Target, an SRPBCC domain-containing protein from a Chitinophagaceae bacterium: MSKLEFTRQIAATPARVWEVLWNEETYPKWTSPFAPMSTAISDWNEGSEIRFVDGKGEGMICTIRRKIDNKYMSFEMQGMVKDGKAVLEGSEVEQWKGGQENYTLTEKDSGTELYIELTSTGMDEGMVDYFRKVWPVALDKLAELATGNAVQ

Starting design, a 94-residue minibinder: SKKTPKEIVKELENILKYSYIKGFFTNGELSEYRDEIKEVLEEAIEKIMGDLSYEEKIEEFKKFIREKLPEEVLEYMSDDYLEMIAKIIIERIR

Co-folded model of the target and the binder:
């Protein structure tokens, strides 16, 4: 079982980094290296559902497992939206359910240390290799947005 | 028993959906190409099921995909993305 970790120092306050991470205008920008047109649909409350979907509303269904404003966000995989329907049970989802994506923001000097942990047990070697290449690109975009150096 | 190309494509779809990676299976911009993408993937798997080295399978897979899918689809498939897909597929051929 592999766990992936990424750390990025960002020259912005935790509140600013938090805003850029989850704001509906900036979220699809910093996540674009993973998939274009990504959006998150949620009321953003701890315990609530969050859907990470494309323009047709297809994608992943997670629970906001833990939320501590400006400090910690945890998503836990629950299922998917397939053909417009939630799929939360069955063989398609069971092997992946319970995977987590965790974000920790720590104030450090005049900036923020962002630590990201992916604890999924179902990650193939190809996906691990891909994530190691793509996450840094996404975090560069995040840092640019947070410091006001947005790419046009 | 050995998995069929269809079974491998189904596994790939599930893997991509759970990894927070928005793959071509869930990308709304590509919804009209979904059947074509699946068919081309099945053909690519058939082409690499034979006696090729690991590296040859990766390169042949990428070449086949780039030759068969329209540019509208390929815009979403970087070299690194295609290599990821190839590696996932190769692991399931055995």
């Amino acid at each position: 079982m592999s766990k992936l970790e990424f750390t990025r120092q960002i020259a912005a306050t935790p509140a600013r980094v938090w805003e850029v991470l989850w704001n509906e205008e900036t979220y699809p920008k910093w996540t674009s290296p993973f998939a274009p047109m990504s959006t998150a649909i949620s009321d953003w409350n701890e315990g609530s559902e969050i859907r990470f979907v494309d323009g047709k509303g297809e994608g992943m269904i997670c629970t906001i497992r833990r939320k501590i404003d400006n400090k910690y966000m945890s998503f836990e995989m629950q299922g998917m939206v397939k053909d417009g329907k939630a799929v939360l049970e069955g063989s398609e989802v069971e092997q992946w359910k319970g995977g987590q994506e965790n974000y920790t923001l720590t104030e450090k000097d005049s900036g923020t240390e962002l630590y990201i942990e992916l604890t999924s047990t179902g990650m193939d070697e190809g996906m691990v290799d891909y994530f190691r290449k793509v996450w840094p690109v996404a975090l560069d975009k995040l840092a640019e947005l947070a410091t006001g150096n947005a790419v046009q | 028993s050995k998995k069929t190309p269809k079974e491998i494509v189904k596994e790939l779809e599930n893997i991509l959906k759970y990894s927070y990676i928005k793959g071509f299976f869930t990308n709304g911009e590509l919804s009209e190409y979904r059947d074509e993408i699946k068919e081309v993937l099945e053909e690519a798997i058939e082409k690499i099921m034979g006696d090729l080295s690991y590296e040859e399978k990766i390169e042949e897979f990428k070449k086949f995909i780039r030759e068969k899918l329209p540019e509208e689809v390929l815009e979403y498939m970087s070299d690194d993305y295609l290599e990821m897909i190839a590696k996932i597929i190769i692991e399931r051929i055995r």

The target's site combines methionines on strands (M60, M77, M80), helical residues (W96, M127, Y130, F131) and the P33–M37 loop, with acidic residues such as E92, D124 and D129 nearby. The binder meets it with helix 1, the following loop and helix 5. All structures and binding outcomes here are computational estimates, and none has been measured. Each round is compared with the baseline, the best design so far, and every mutation is in the binder.

Round 1 tries Y18R in helix 1, where the tyrosine lies against target M80, E92, V93 and W96 and hydrogen-bonds to the backbone of E92 and V93. The variant is a comparable predicted binder, and the baseline stays. The pose shifts, with R18 keeping contact with target E92 and W96 and making a backbone hydrogen bond with W96. New bonds may offset the lost aromatic packing.

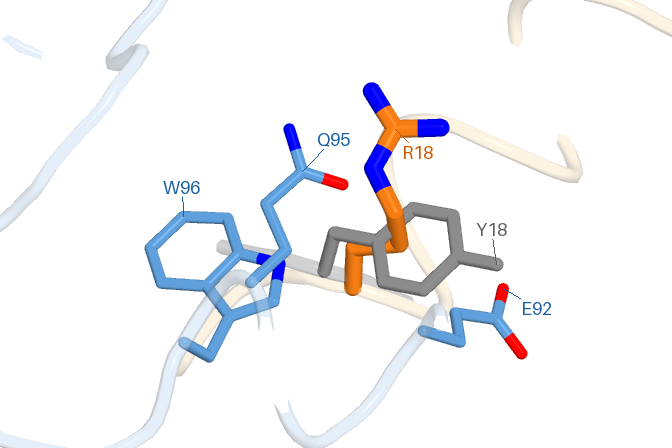
Y18R near target E92, Q95 and W96, with the old side chain gray (overlaid on the new pose), the new one orange and target residues blue. In every panel, a dashed line is a polar contact in that particular model; the discussion ignores those that don't recur across predictions.

Round 2 makes E29F in helix 2, at a glutamate with no consistent target contact. The result is a much poorer predicted binder and is dropped. No reliable pose emerges, and the contacts do not explain why.

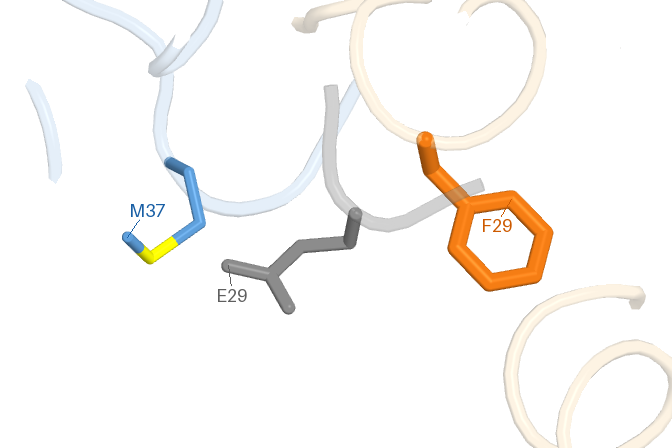
E29F, overlaid on the earlier pose, beside target M37.

Round 3 pairs Y18M with Y20R. Y18 holds the contacts described above, while Y20, in the loop, rests on target F52, M60 and E101. This is a better predicted binder and becomes the baseline. M18 settles among target M77, G79, M80 and W96. R20 keeps target F52 and M60, hydrogen-bonds to Y27 and forms a salt bridge with E101. A flexible nonpolar side chain plausibly suits the methionine-rich patch, and a positive charge the glutamate, but neither mutation can be credited alone.

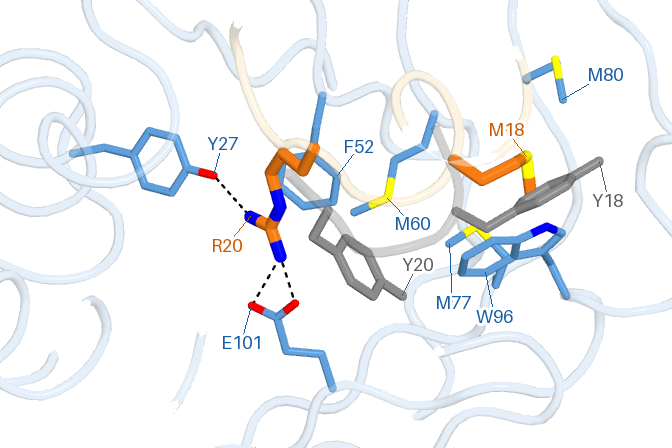
Y18M and Y20R with target Y27, F52, M60, M77, M80, W96 and E101.

Round 4 introduces S19I in helix 1, where the serine only grazes target M127 and F131. The mutation gives a better predicted binder and is carried forward. I19 sits against target W96, M127 and F131, probably filling a hydrophobic space that the small, polar serine leaves open.

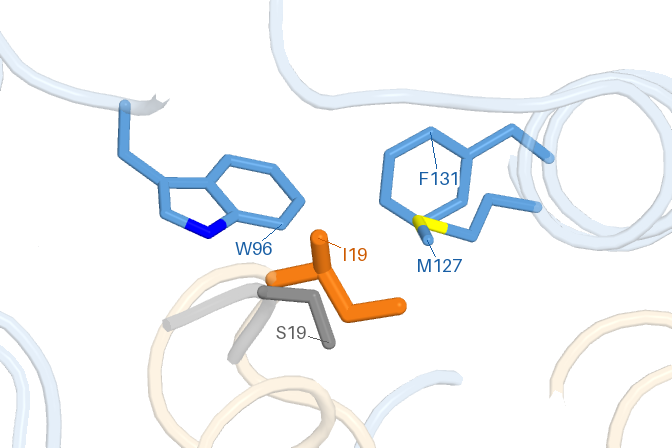
S19I with target W96, M127 and F131.

Round 5 tests M18W, replacing the methionine that touches target M77, G79, M80 and W96. The variant is a far poorer predicted binder, so M18 stays. W18 reaches target M60 and V93 but loses M77, and binder I21 loses target F34. The rigid ring may be too bulky to fit without disturbing its neighbors.

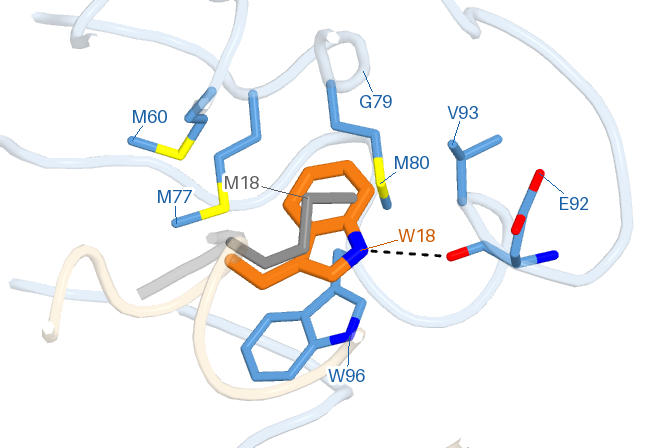
M18W among target M60, M77, G79, M80, V93 and W96.

In round 6, K17W replaces a helix 1 lysine lying along target E58 and G59. It too is a much poorer predicted binder and is discarded. W17 keeps both contacts and adds target M80, but binder N14 loses target K82 and E92, and binder I21 loses target F34. Added bulk and the loss of a positive charge beside the glutamate may both matter.

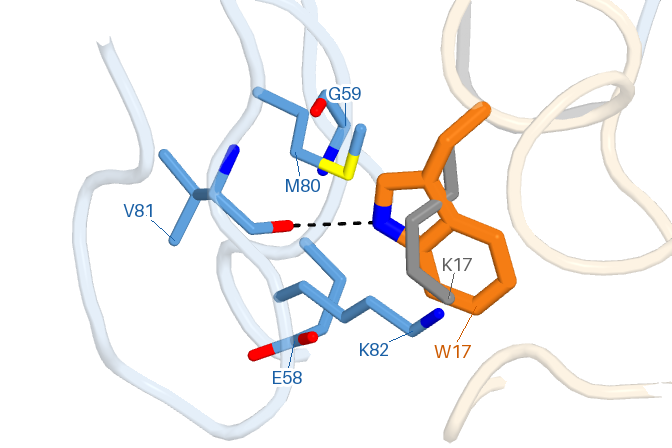
K17W beside target E58, G59, M80 and K82.

Round 7 combines K10D in helix 1 with R92L in helix 5. K10 sits near the like-charged target K82, and R92 forms a salt bridge with target D124. Together they make a far poorer predicted binder, and neither is kept. The pose changes, and neither new residue holds a target contact. Losing the salt bridge may outweigh any relief of repulsion, though the effects are not separated.

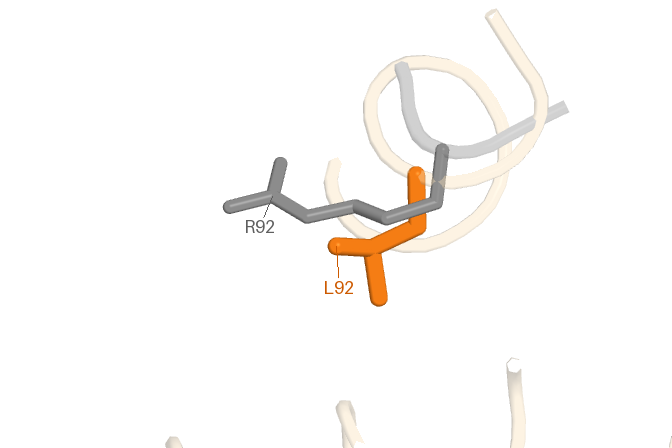
R92L, with the old binder overlaid on the new pose and no target residue close enough to draw.

Round 8 makes M18R and I21W. M18 occupies the methionine-rich patch, and I21, in the loop, touches target F34, Y130 and F131. The pair is rejected as a much poorer predicted binder. In a shifted pose, R18 hydrogen-bonds to target Q95 and retains only W96 of its old partners, while W21 gains target T31 and loses Y130. Either change could be responsible.

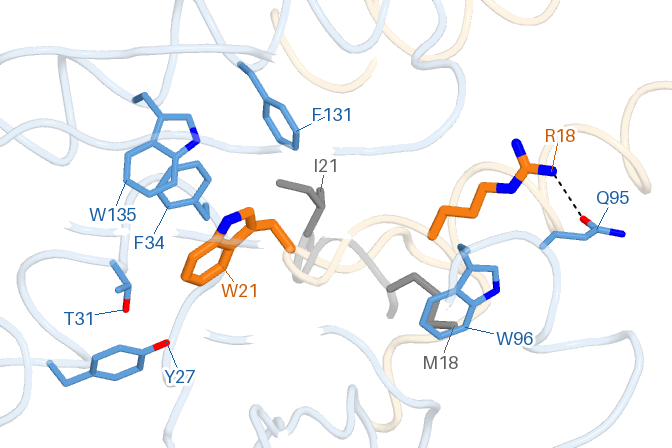
M18R and I21W with target T31, F34, Q95, W96 and F131.

Round 9 takes M18R alone, again removing the methionine from between target M77, M80 and W96. This is also a far poorer predicted binder, and the baseline holds. R18 touches only target W96, and binder N14 loses target M80, K82 and E92. Arginine matches tyrosine in round 1, but apparently cannot replace methionine's nonpolar fit in this baseline.

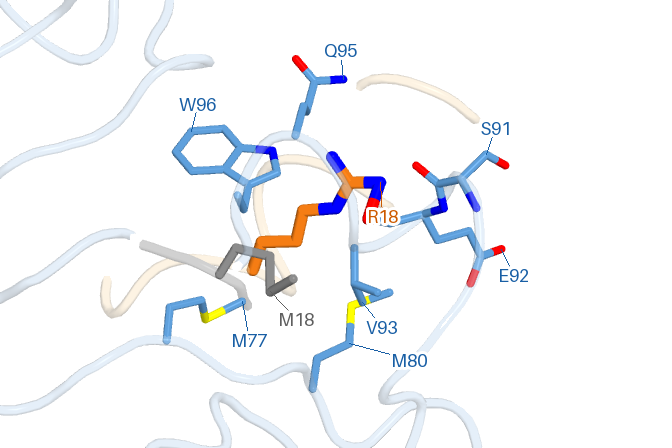
M18R near target M77, M80, E92, Q95 and W96.

Round 10 couples M18F, in the same patch, with R20P, at the arginine that meets target Y27, F52, M60 and E101. The outcome is a much poorer predicted binder, which is set aside. F18 keeps the methionine's partners and adds target E92 and V93, but P20 merely brushes target F34, A35, M60 and F131. Proline loses the hydrogen bond and salt bridge and constrains the loop, a plausible cause, although F18 may contribute.

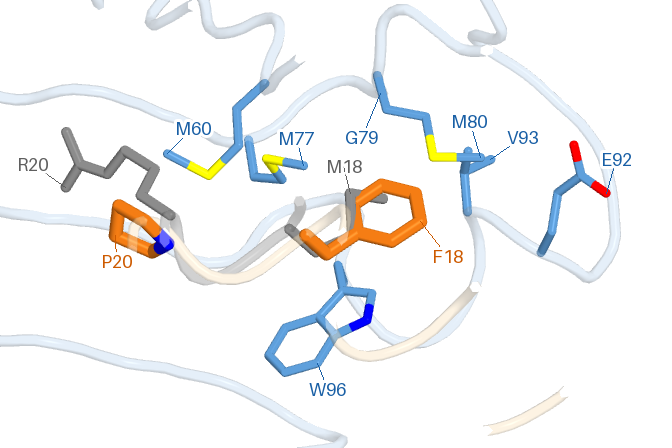
M18F and R20P with target M60, M77, M80, E92, V93 and W96.

Round 11 applies M18K and R92V, changing the residues that contact the target's methionine patch and D124, respectively. The variant is a far poorer predicted binder and is not kept. It has no dependable pose to inspect. A charge in a nonpolar patch and a missing salt bridge are both possible causes.

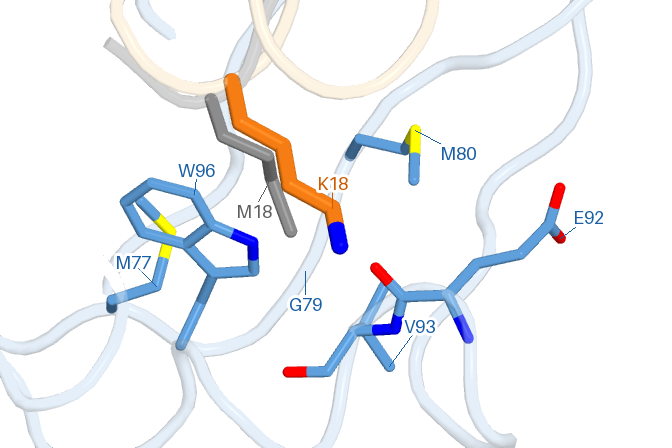
M18K, overlaid on the earlier pose, with target M77, G79, M80 and W96.

Round 12 isolates I21W, at the isoleucine touching target F34, Y130 and F131. Again the design is a much poorer predicted binder, so I21 remains. W21 reaches target Y27, T31 and W135 but leaves Y130, and binder K22 loses its backbone hydrogen bond with target F34. The larger ring probably pushes the loop out of position.

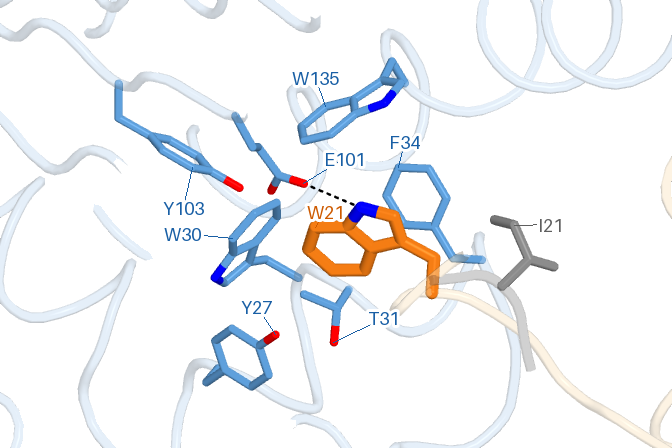
I21W, with the old binder overlaid on the new pose, among target Y27, T31, F34 and W135.

Round 13 tries M84I in helix 5, where the methionine contacts target Y130. This yields a better predicted binder and the new baseline. I84 touches both target D129 and Y130. Elsewhere, binder I19 gains packing and a backbone hydrogen bond with target Y130, and binder R20 gains target F34, although some helix 1 contacts disappear. The shorter, branched side chain may let the binder close around the tyrosine.

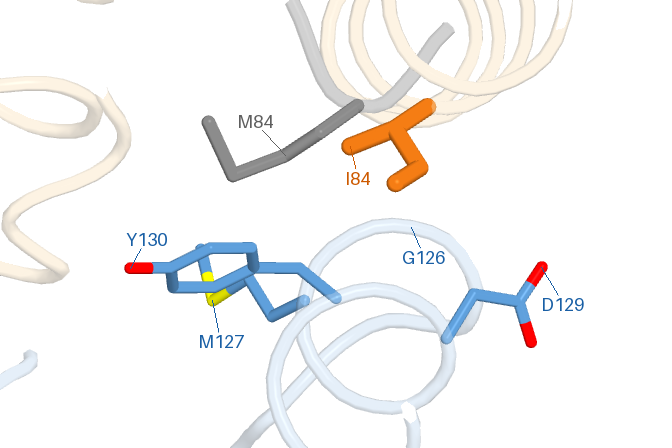
M84I with target G126, M127, D129 and Y130.

Round 14 changes two helix 5 residues with I88L and R92K. I88 lies against target G126 and M127, and R92 pairs with target D124. Conservative as they are, the mutations produce a far poorer predicted binder and are dropped. No pose is trustworthy. Exact shape or reach may matter here, but it is unclear at which position.

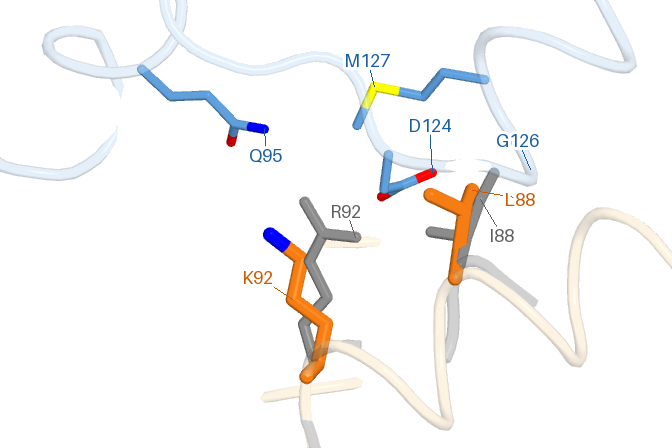
I88L and R92K, overlaid on the earlier pose, with target D124, G126 and M127.

Round 15 joins K10N to I19D. K10 makes only slight contact with target E92, whereas I19 is surrounded by target W96, M127, Y130 and F131. The design is a much poorer predicted binder and is discarded. In a different pose, N10 has no lasting contact, and D19 retains only target Y130, to which it hydrogen-bonds. A carboxylate probably suits this hydrophobic pocket badly.

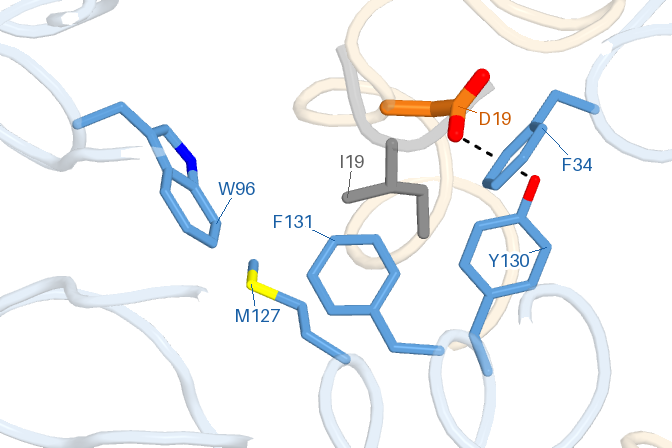
I19D with target F34, W96, M127, Y130 and F131.

Round 16 pairs K10R, at the lysine skimming target E92, with I19D in the same pocket. It is likewise a far poorer predicted binder, and the baseline stands. The pose again changes, leaving R10 without a regular partner and D19 only grazing target W96. The shared aspartate is the likelier cause in both rounds, though it is never tested alone.

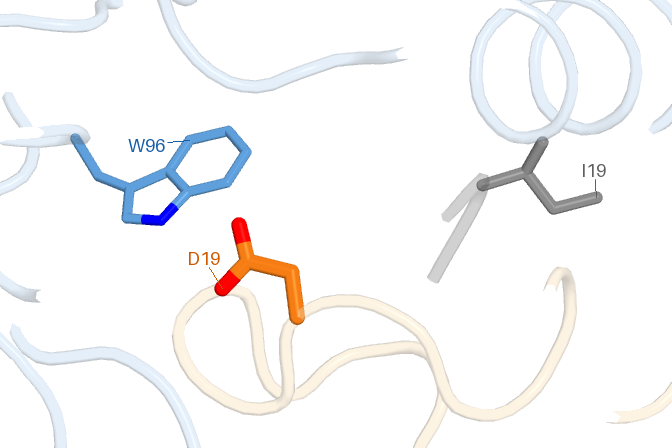
I19D near target W96, with the old binder overlaid on the new pose.

The best design is the round 13 baseline, carrying Y18M, S19I, Y20R and M84I. It is a far better predicted binder than the start, with a confidently modelled interface.

Final sequence: SKKTPKEIVKELENILKMIRIKGFFTNGELSEYRDEIKEVLEEAIEKIMGDLSYEEKIEEFKKFIREKLPEEVLEYMSDDYLEIIAKIIIERIR

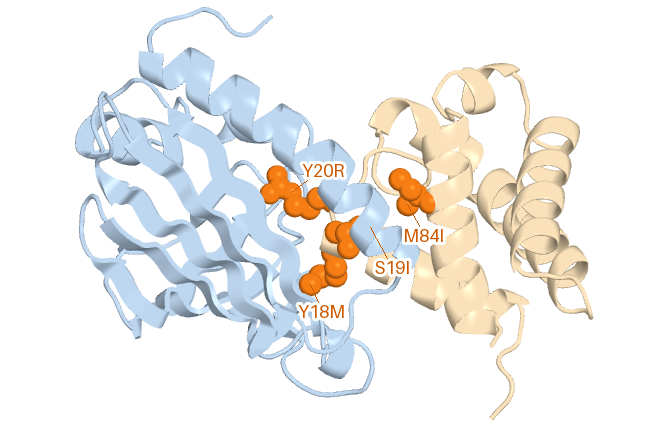
The final complex, with the target pale blue, the binder pale orange and side chains that differ from the start as orange spheres.

For this target, the predictions favor medium-sized nonpolar side chains at the center of the interface. That means methionine at binder 18 against target M60, M77, M80 and W96, isoleucine at 19 among target W96, M127, Y130 and F131, and isoleucines at 21 and 84 against target Y130. They also favor arginine at 20, although it arrives together with M18 and, in the final model, lies along target F34, A35, M37 and M60 with backbone hydrogen bonds replacing its earlier salt bridge.

On helix 5, the models support keeping I88 against target G126 and M127, and R92 paired with target D124, though neither is mutated alone. Binder K87 adds salt bridges to target E125 and D129. The predictions disfavor tryptophan at 17, 18 or 21, phenylalanine at 29 and a positive charge in place of M18, and, on evidence from paired mutations, aspartate at 19 and proline at 20. A larger side chain that reaches more target residues does not necessarily make a better predicted binder.